# Designing a minibinder against ribosomal protein bL21

The starting design was a 64-residue, three-helix minibinder against bL21, a protein of the bacterial large ribosomal subunit. All structures and binding outcomes here were computed, not measured.

Target: MAVYAVIETGSKQYRVSPGDAIVIEKLKGVEVGQQIEFKNVLLVGGDTPQLGRPYLSGARVVAEISKSFRGPKLDVFKYKRKTRRRRKIGHRQPYMEAIIKEIQL

Starting binder: QRAQFHLEIMRELEREGDPEAQADAREYFRLYRRYMATGEMSQADLRRFQELFDRGWDEAERRQ

Predicted starting complex, target first:
């Protein structure tokens, strides 16, 4: 059985193994090429699984940020009370791609 | 929404699944609740929990 981890970041969960790519919400202060650690590990699966209560203390998932990009453009309307105008603001959610390197226990 | 992904799909299966899926979901929650309450989980029970989680995760992916 392949080893995987379930991590939580940005209020979402990801089942990951080394070599996987995941798309997450952009992390502040993190640049492409930077190595990061996901420390909110819920479960490590495999021949001898480990389950957190709710997180496994000391576990982490090492990843490298491979891309930074924005999602599809969305129209966001704002009213400015002083000018009584509607203002269309294009909004694109920032994302990053992370390549999973290692599950450390 | 916390680690509820692996809990949310099992809640859905418990409510709306066929009898086998409902039984699996009940077993999943029984194991999880006991572990959260007591800290006790045999390796056999933990492997069973993992099996149930994997089924739920795969089902959720199929629905996407």
């Amino acid at each position: 059985m392949a080893v995987y981890a379930v991590i939580e970041t940005g209020s979402k969960q990801y089942r990951v193994s080394p070599g996987d790519a995941i798309v997450i919400e952009k992390l502040k202060g993190v640049e492409v090429g930077q190595q990061i650690e996901f420390k909110n590990v819920l479960l490590v699966g495999g021949d001898t699984p480990q389950l957190g209560r709710p997180y496994l203390s000391g576990a982490r998932v090492v990843a490298e940020i491979s891309k930074s990009f924005r999602g599809p453009k969305l129209d966001v309307f704002k009213y400015k009370r002083k000018t009584r105008r509607r203002r269309k603001i294009g909004h694109r959610q920032p994302y990053m791609e992370a390549i999973i390197k290692e599950i450390q226990l | 929404q916390r680690a509820q992904f692996h809990l949310e799909i099992m809640r859905e299966l418990e409510r709306e699944g066929d009898p086998e899926a409902q039984a699996d979901a009940r077993e999943y929650f029984r194991l999880y609740r006991r572990y959260m309450a007591t800290g006790e989980m045999s390796q056999a029970d933990l492997r069973r929990f993992q099996e149930l989680f994997d089924r739920g995760w795969d089902e959720a992916e199929r629905r996407q």

The binder's helix 2 lay against target Leu51 to Arg53. Helix 3 ran from the target's Pro49 loop across strands carrying Tyr4, Val6, Leu43 and Arg15. Each candidate was compared with its parent, the best design up to that point.

## L46F and F49Q

In helix 3, binder Leu46 rested on target Pro49 and Leu51, and binder Phe49 on Leu51. The predicted interaction suffered badly, and the parent stayed. No reliable pose emerged. Added bulk at 46 or a polar amide at 49 may have disrupted this hydrophobic patch.

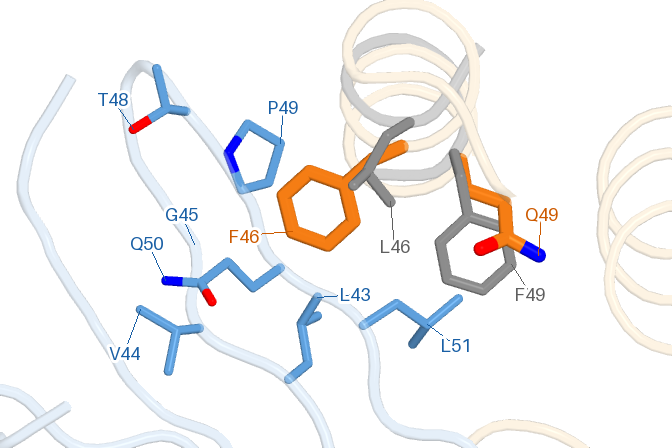
L46F and F49Q overlaid on the parent's pose near target Pro49 and Leu51, with old side chains gray, new ones orange and target residues blue. Dashes in these pictures mark polar contacts in a single prediction; the text goes by what most predictions agree on, which may be fewer bonds.

## L46Y and F53L

Binder Leu46 changed again, alongside Phe53, which covered target Tyr4, Val6 and Leu43. With both mutations, the binder was predicted to become much weaker and was dropped. It could not be placed confidently. Tyrosine may have crowded the loop, or leucine underfilled the strand surface.

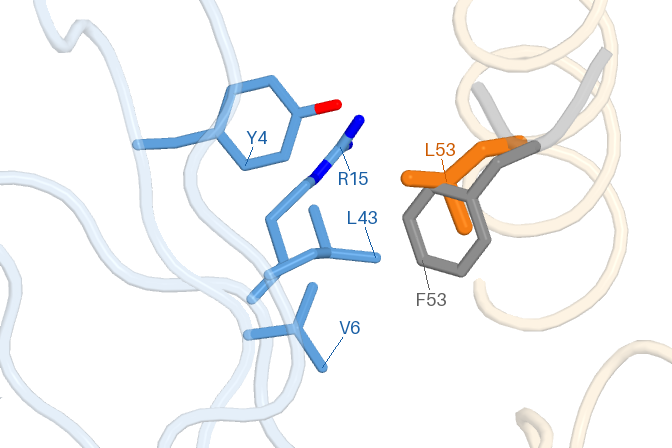
F53L with target Tyr4, Val6, Arg15 and Leu43.

## Y32F and F49Y

These mutations removed a hydroxyl from binder Tyr32 and added one to Phe49, both neighbors of target Leu51. The pair was predicted to make binding less potent, so the parent remained. Tyr49 held its contact, but Phe32 only grazed Leu51, a possible cause. The binder's N-terminal region also picked up target Glu8, Leu42 and Pro54.

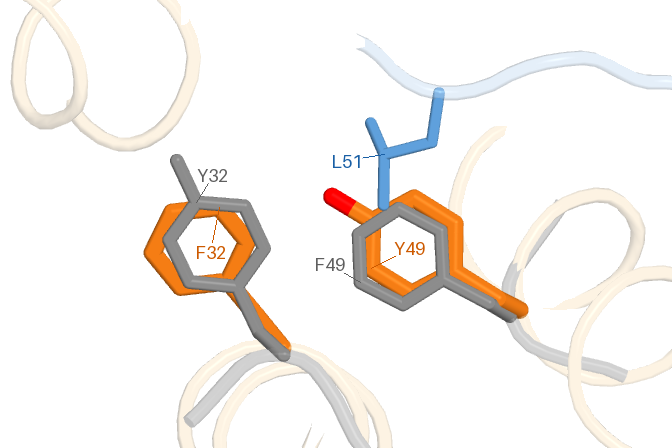
Y32F and F49Y beside target Leu51.

## M41L and F49W

Binder Met41, in a loop, brushed target Leu51, while Phe49 sat against it. The variant was likely to bind far less avidly and was discarded. Trp49 reached target Leu43 as well, but Leu41 made no lasting contact, and binder Tyr35 lost its backbone hydrogen bond to target Arg53. Helix 2 may have been unsettled.

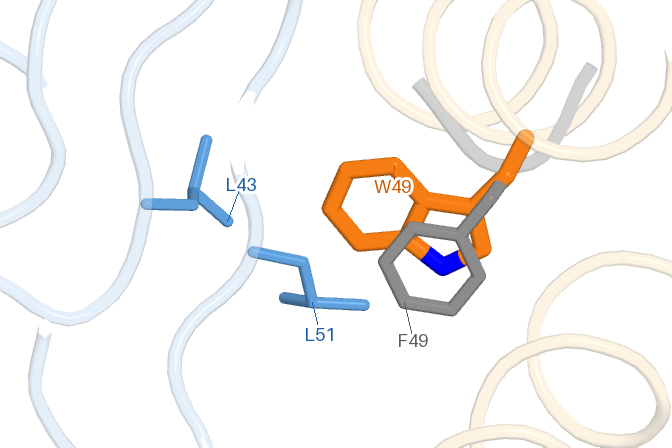
F49W with target Leu43 and Leu51.

## F53Q and D54E

Beside binder Phe53 and its hydrophobic patch, Asp54 hydrogen-bonded to target Tyr4 and formed a salt bridge with Arg15. The prediction was sharply reduced binding, leaving the parent in place. No dependable pose was found. Glutamine gave up the aromatic face, and glutamate kept the charge but lengthened its reach; either could have mattered.

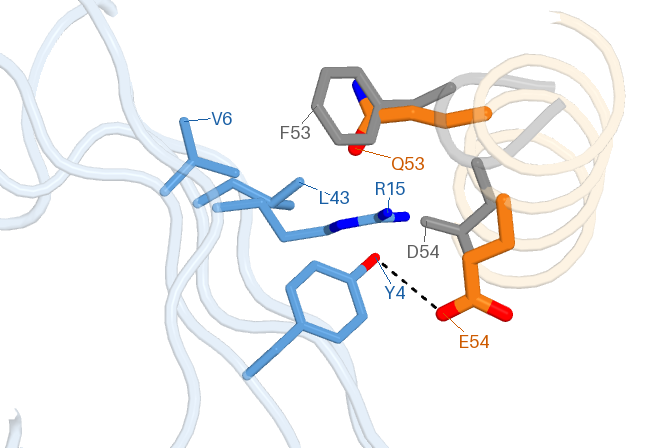
F53Q and D54E with target Tyr4, Val6, Arg15 and Leu43.

## Q4F

Binder Gln4, in the N-terminal loop, made only glancing contact with target Gln13. The mutant was expected to bind far more avidly and became the parent. The backbones of Phe4 and Gln13 now shared a hydrogen bond. Binder His6 also bonded to Gln13 through its backbone, and binder Glu61 paired with target Arg15. Phenylalanine probably helped indirectly, by settling the loop along the target strand.

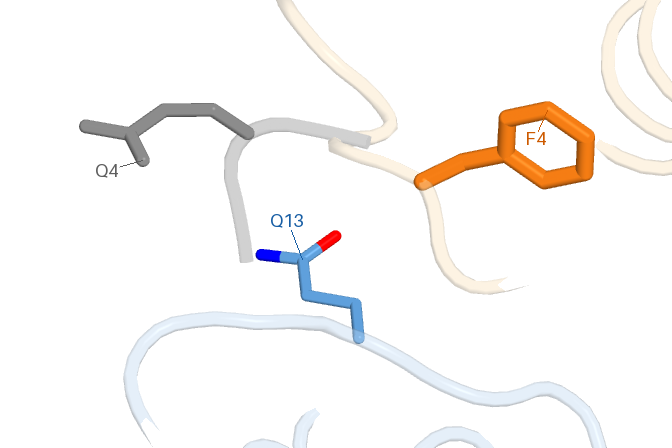
Q4F near target Gln13, with the old binder overlaid on the new pose.

## Q1L and A3F

Binder Gln1 had no persistent partner, while Ala3 nestled against target Lys12 and Tyr14. The modelled interaction suffered, and Q4F remained the parent. Neither new residue held the target, and binder Phe4 and His6 lost their bonds to Gln13. A ring may have been too large for alanine's place.

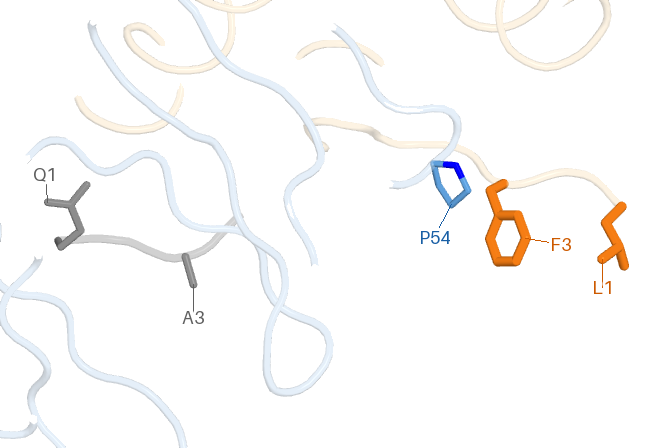
Q1L and A3F with target Pro54, the old binder overlaid on the new pose.

## R2P

Binder Arg2 lightly touched target Gln13. With proline there, the binder became weaker in the prediction and was set aside. Pro2 found no stable partner, binder Ala3 left target Lys12 and Tyr14, and Phe4 lost its backbone bond. Proline restricts backbone angles, which may have ill suited this version of the loop.

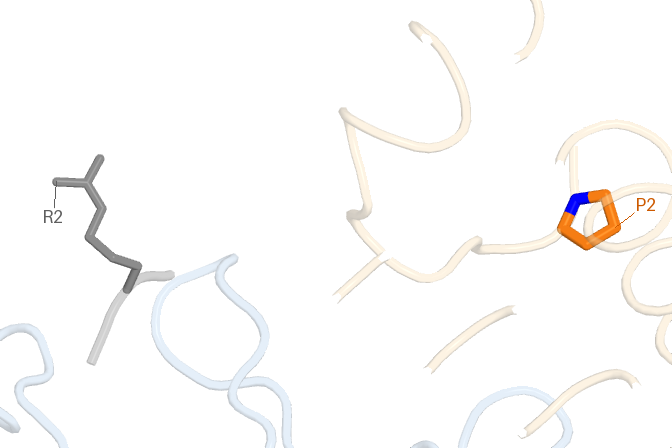
R2P, with the old binder overlaid on the new pose and no target residue near enough to draw.

## R47Y

Binder Arg47 hydrogen-bonded to the backbone of target Asp47 and leaned on Pro49. Tyrosine was predicted to render the binder less potent and was not kept. It preserved both contacts, yet binder Phe5, His6 and Trp57 lost interactions with target Gln13. Losing a positive charge near Asp47 may have mattered, though the local contacts offered no clear explanation.

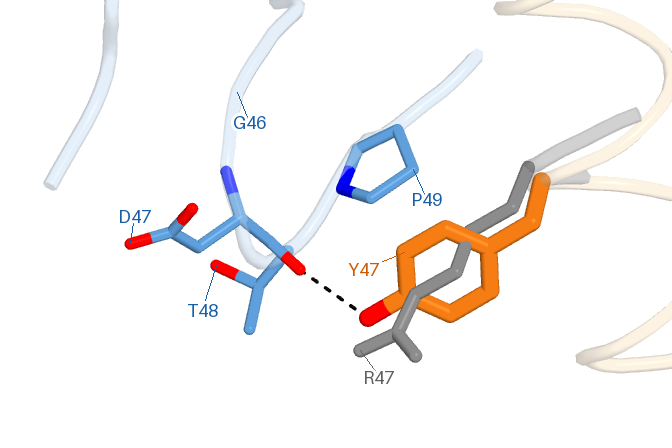
R47Y with target Gly46, Asp47, Thr48 and Pro49.

## F5G and F49M

Binder Phe5 lay across target Ser11, Lys12 and Gln13, and Phe49 against Leu51. This candidate was likely to bind much less avidly, so the parent stood. Met49 still met Leu51, but the pose shifted, Gly5 had no steady partner, and binder Ala3 and Phe4 lost their holds. Glycine's flexibility may have loosened the loop, although methionine could have contributed.

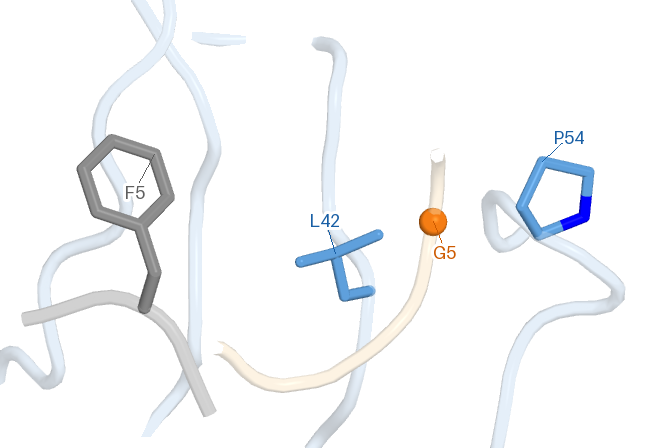
F5G with target Leu42 and Pro54, the old binder overlaid on the new pose.

## R2P and F5D

Proline again replaced binder Arg2, near target Gln13, while aspartate replaced Phe5, which spanned target Ser11 to Gln13. The prediction was enhanced binding, and this candidate, retaining Q4F, became the parent. Asp5 touched Gln13, while binder Gln1 reached target Asp20 and formed a backbone hydrogen bond with Ala21. Since R2P alone had hurt, aspartate may have enabled a loop shape that suited proline. F5D was never tried alone.

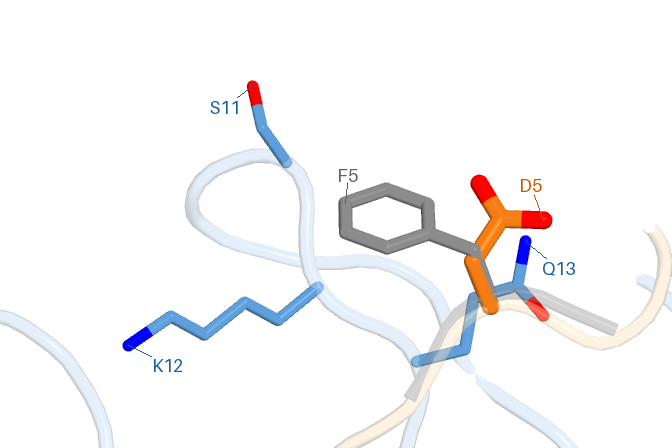
F5D with target Ser11, Lys12 and Gln13.

## A3L and Y35W

Binder Ala3 sat against target Lys12 and Tyr14. Binder Tyr35 contacted target Leu51 and Arg53, hydrogen-bonding to both. The mutant was expected to bind less avidly and was passed over. Trp35 bonded to the backbone of Gly52 instead of Leu51. Leu3 moved to target Pro54, and binder Gln1 lost its grip, again suggesting little room at position 3, although neither mutation was isolated.

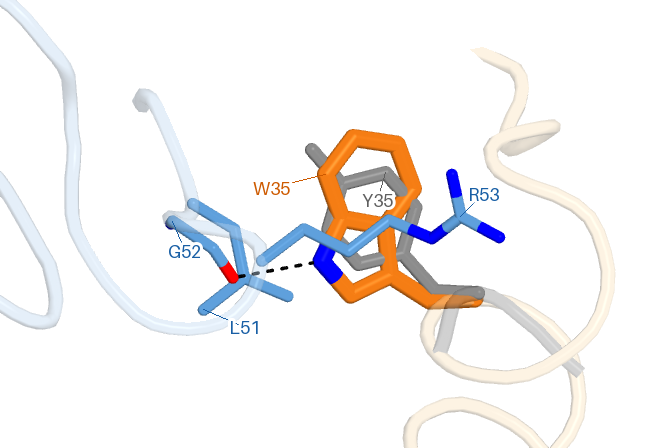
Y35W with target Leu51, Gly52 and Arg53.

## W57G

Binder Trp57 spread over target Gln13, Tyr14 and Arg15. The computed interaction suffered greatly, and the parent was retained. Gly57 scarcely reached Arg15, and binder Asp58 lost its salt bridge there. Binder Phe4 gained contacts nearby, evidently without compensating. Glycine removed a broad packing surface and probably destabilized the helix too.

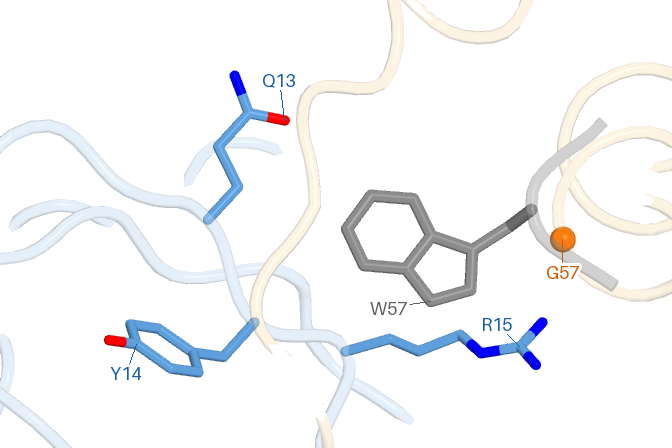
W57G with target Gln13, Tyr14 and Arg15.

## F49Y

Binder Phe49, against target Leu51, now became tyrosine on its own. The binder was predicted to be neither appreciably tighter nor weaker, so the parent stayed. The ring still met Leu51. This pointed toward Y32F in the earlier loss, though that parent differed.

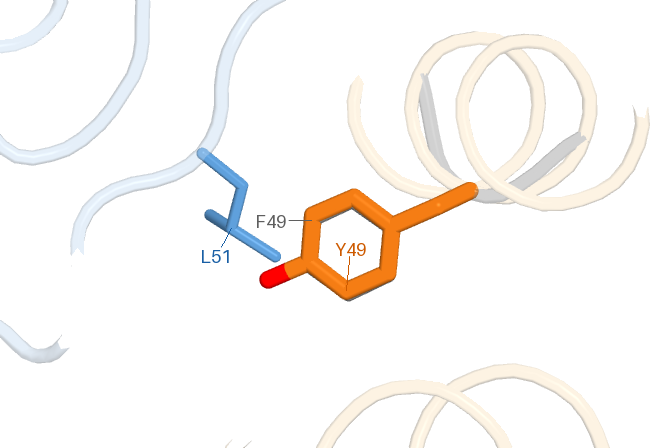
F49Y beside target Leu51.

## H6N

Binder His6, in helix 1, hydrogen-bonded through its backbone to target Gln13. Asparagine was predicted to make the binder far less potent and was not adopted. Asn6 only skimmed Gln13, and binder Asp5 lost contact with it. Side chains can evidently influence backbone bonds, here perhaps by shaping the start of the helix.

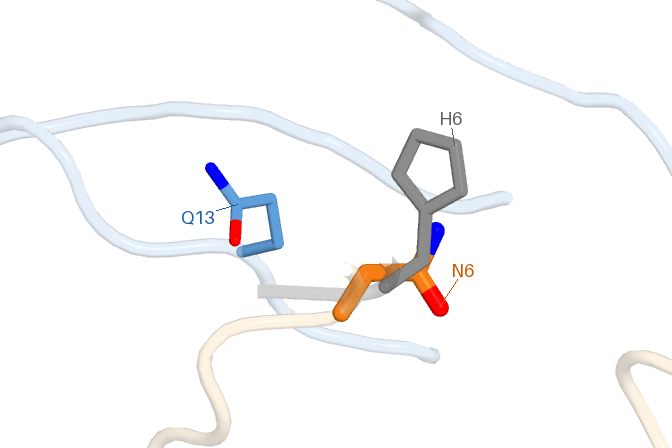
H6N beside target Gln13.

## F49W

Tryptophan alone replaced binder Phe49 beside target Leu51. The variant was likely to bind about as well as the parent, which was kept. Trp49 added contact with target Leu43, while binder Ala37 lost a backbone bond to Arg53, perhaps offsetting it. The earlier large loss thus more plausibly involved M41L, though in a different parent.

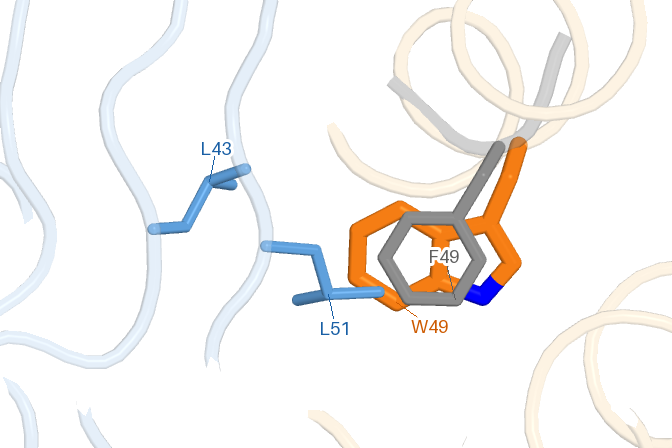
F49W with target Leu43 and Leu51.

## The final design

The best design carried R2P, Q4F and F5D. Its interface was confidently modelled, and it was predicted to bind far better than the start.

Final binder: QPAFDHLEIMRELEREGDPEAQADAREYFRLYRRYMATGEMSQADLRRFQELFDRGWDEAERRQ

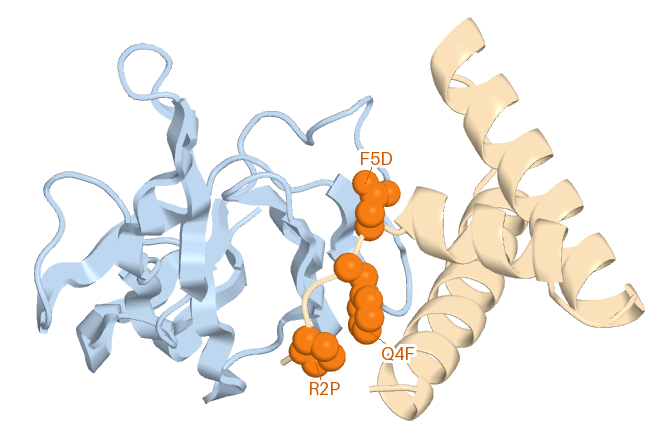
The final complex, with the target pale blue, the binder pale orange and side chains that differ from the start as orange spheres.

## What the target wants

The predictions favored a binder N-terminus lying along target Lys12 to Tyr14 and reaching Ala21 through backbone hydrogen bonds. That meant Phe4, His6, a small residue at 3, and Pro2 only in company with Asp5.

Along helix 3, they favored keeping Leu46 and Arg47 at the target's Pro49 loop, Phe53 over Tyr4, Val6 and Leu43, and a broad ring at 57. Acidic binder residues 54, 58 and 61 complemented target Arg15. Target Leu51 was covered by binder Tyr32, Tyr35 and position 49, where phenylalanine, tyrosine and tryptophan served about equally.

The clearest mutations to avoid were W57G and H6N, followed by R47Y. Bulk at 3 or 46, glycine at 5 and loss of the ring at 53 also looked unfavorable, but were tried only alongside other mutations.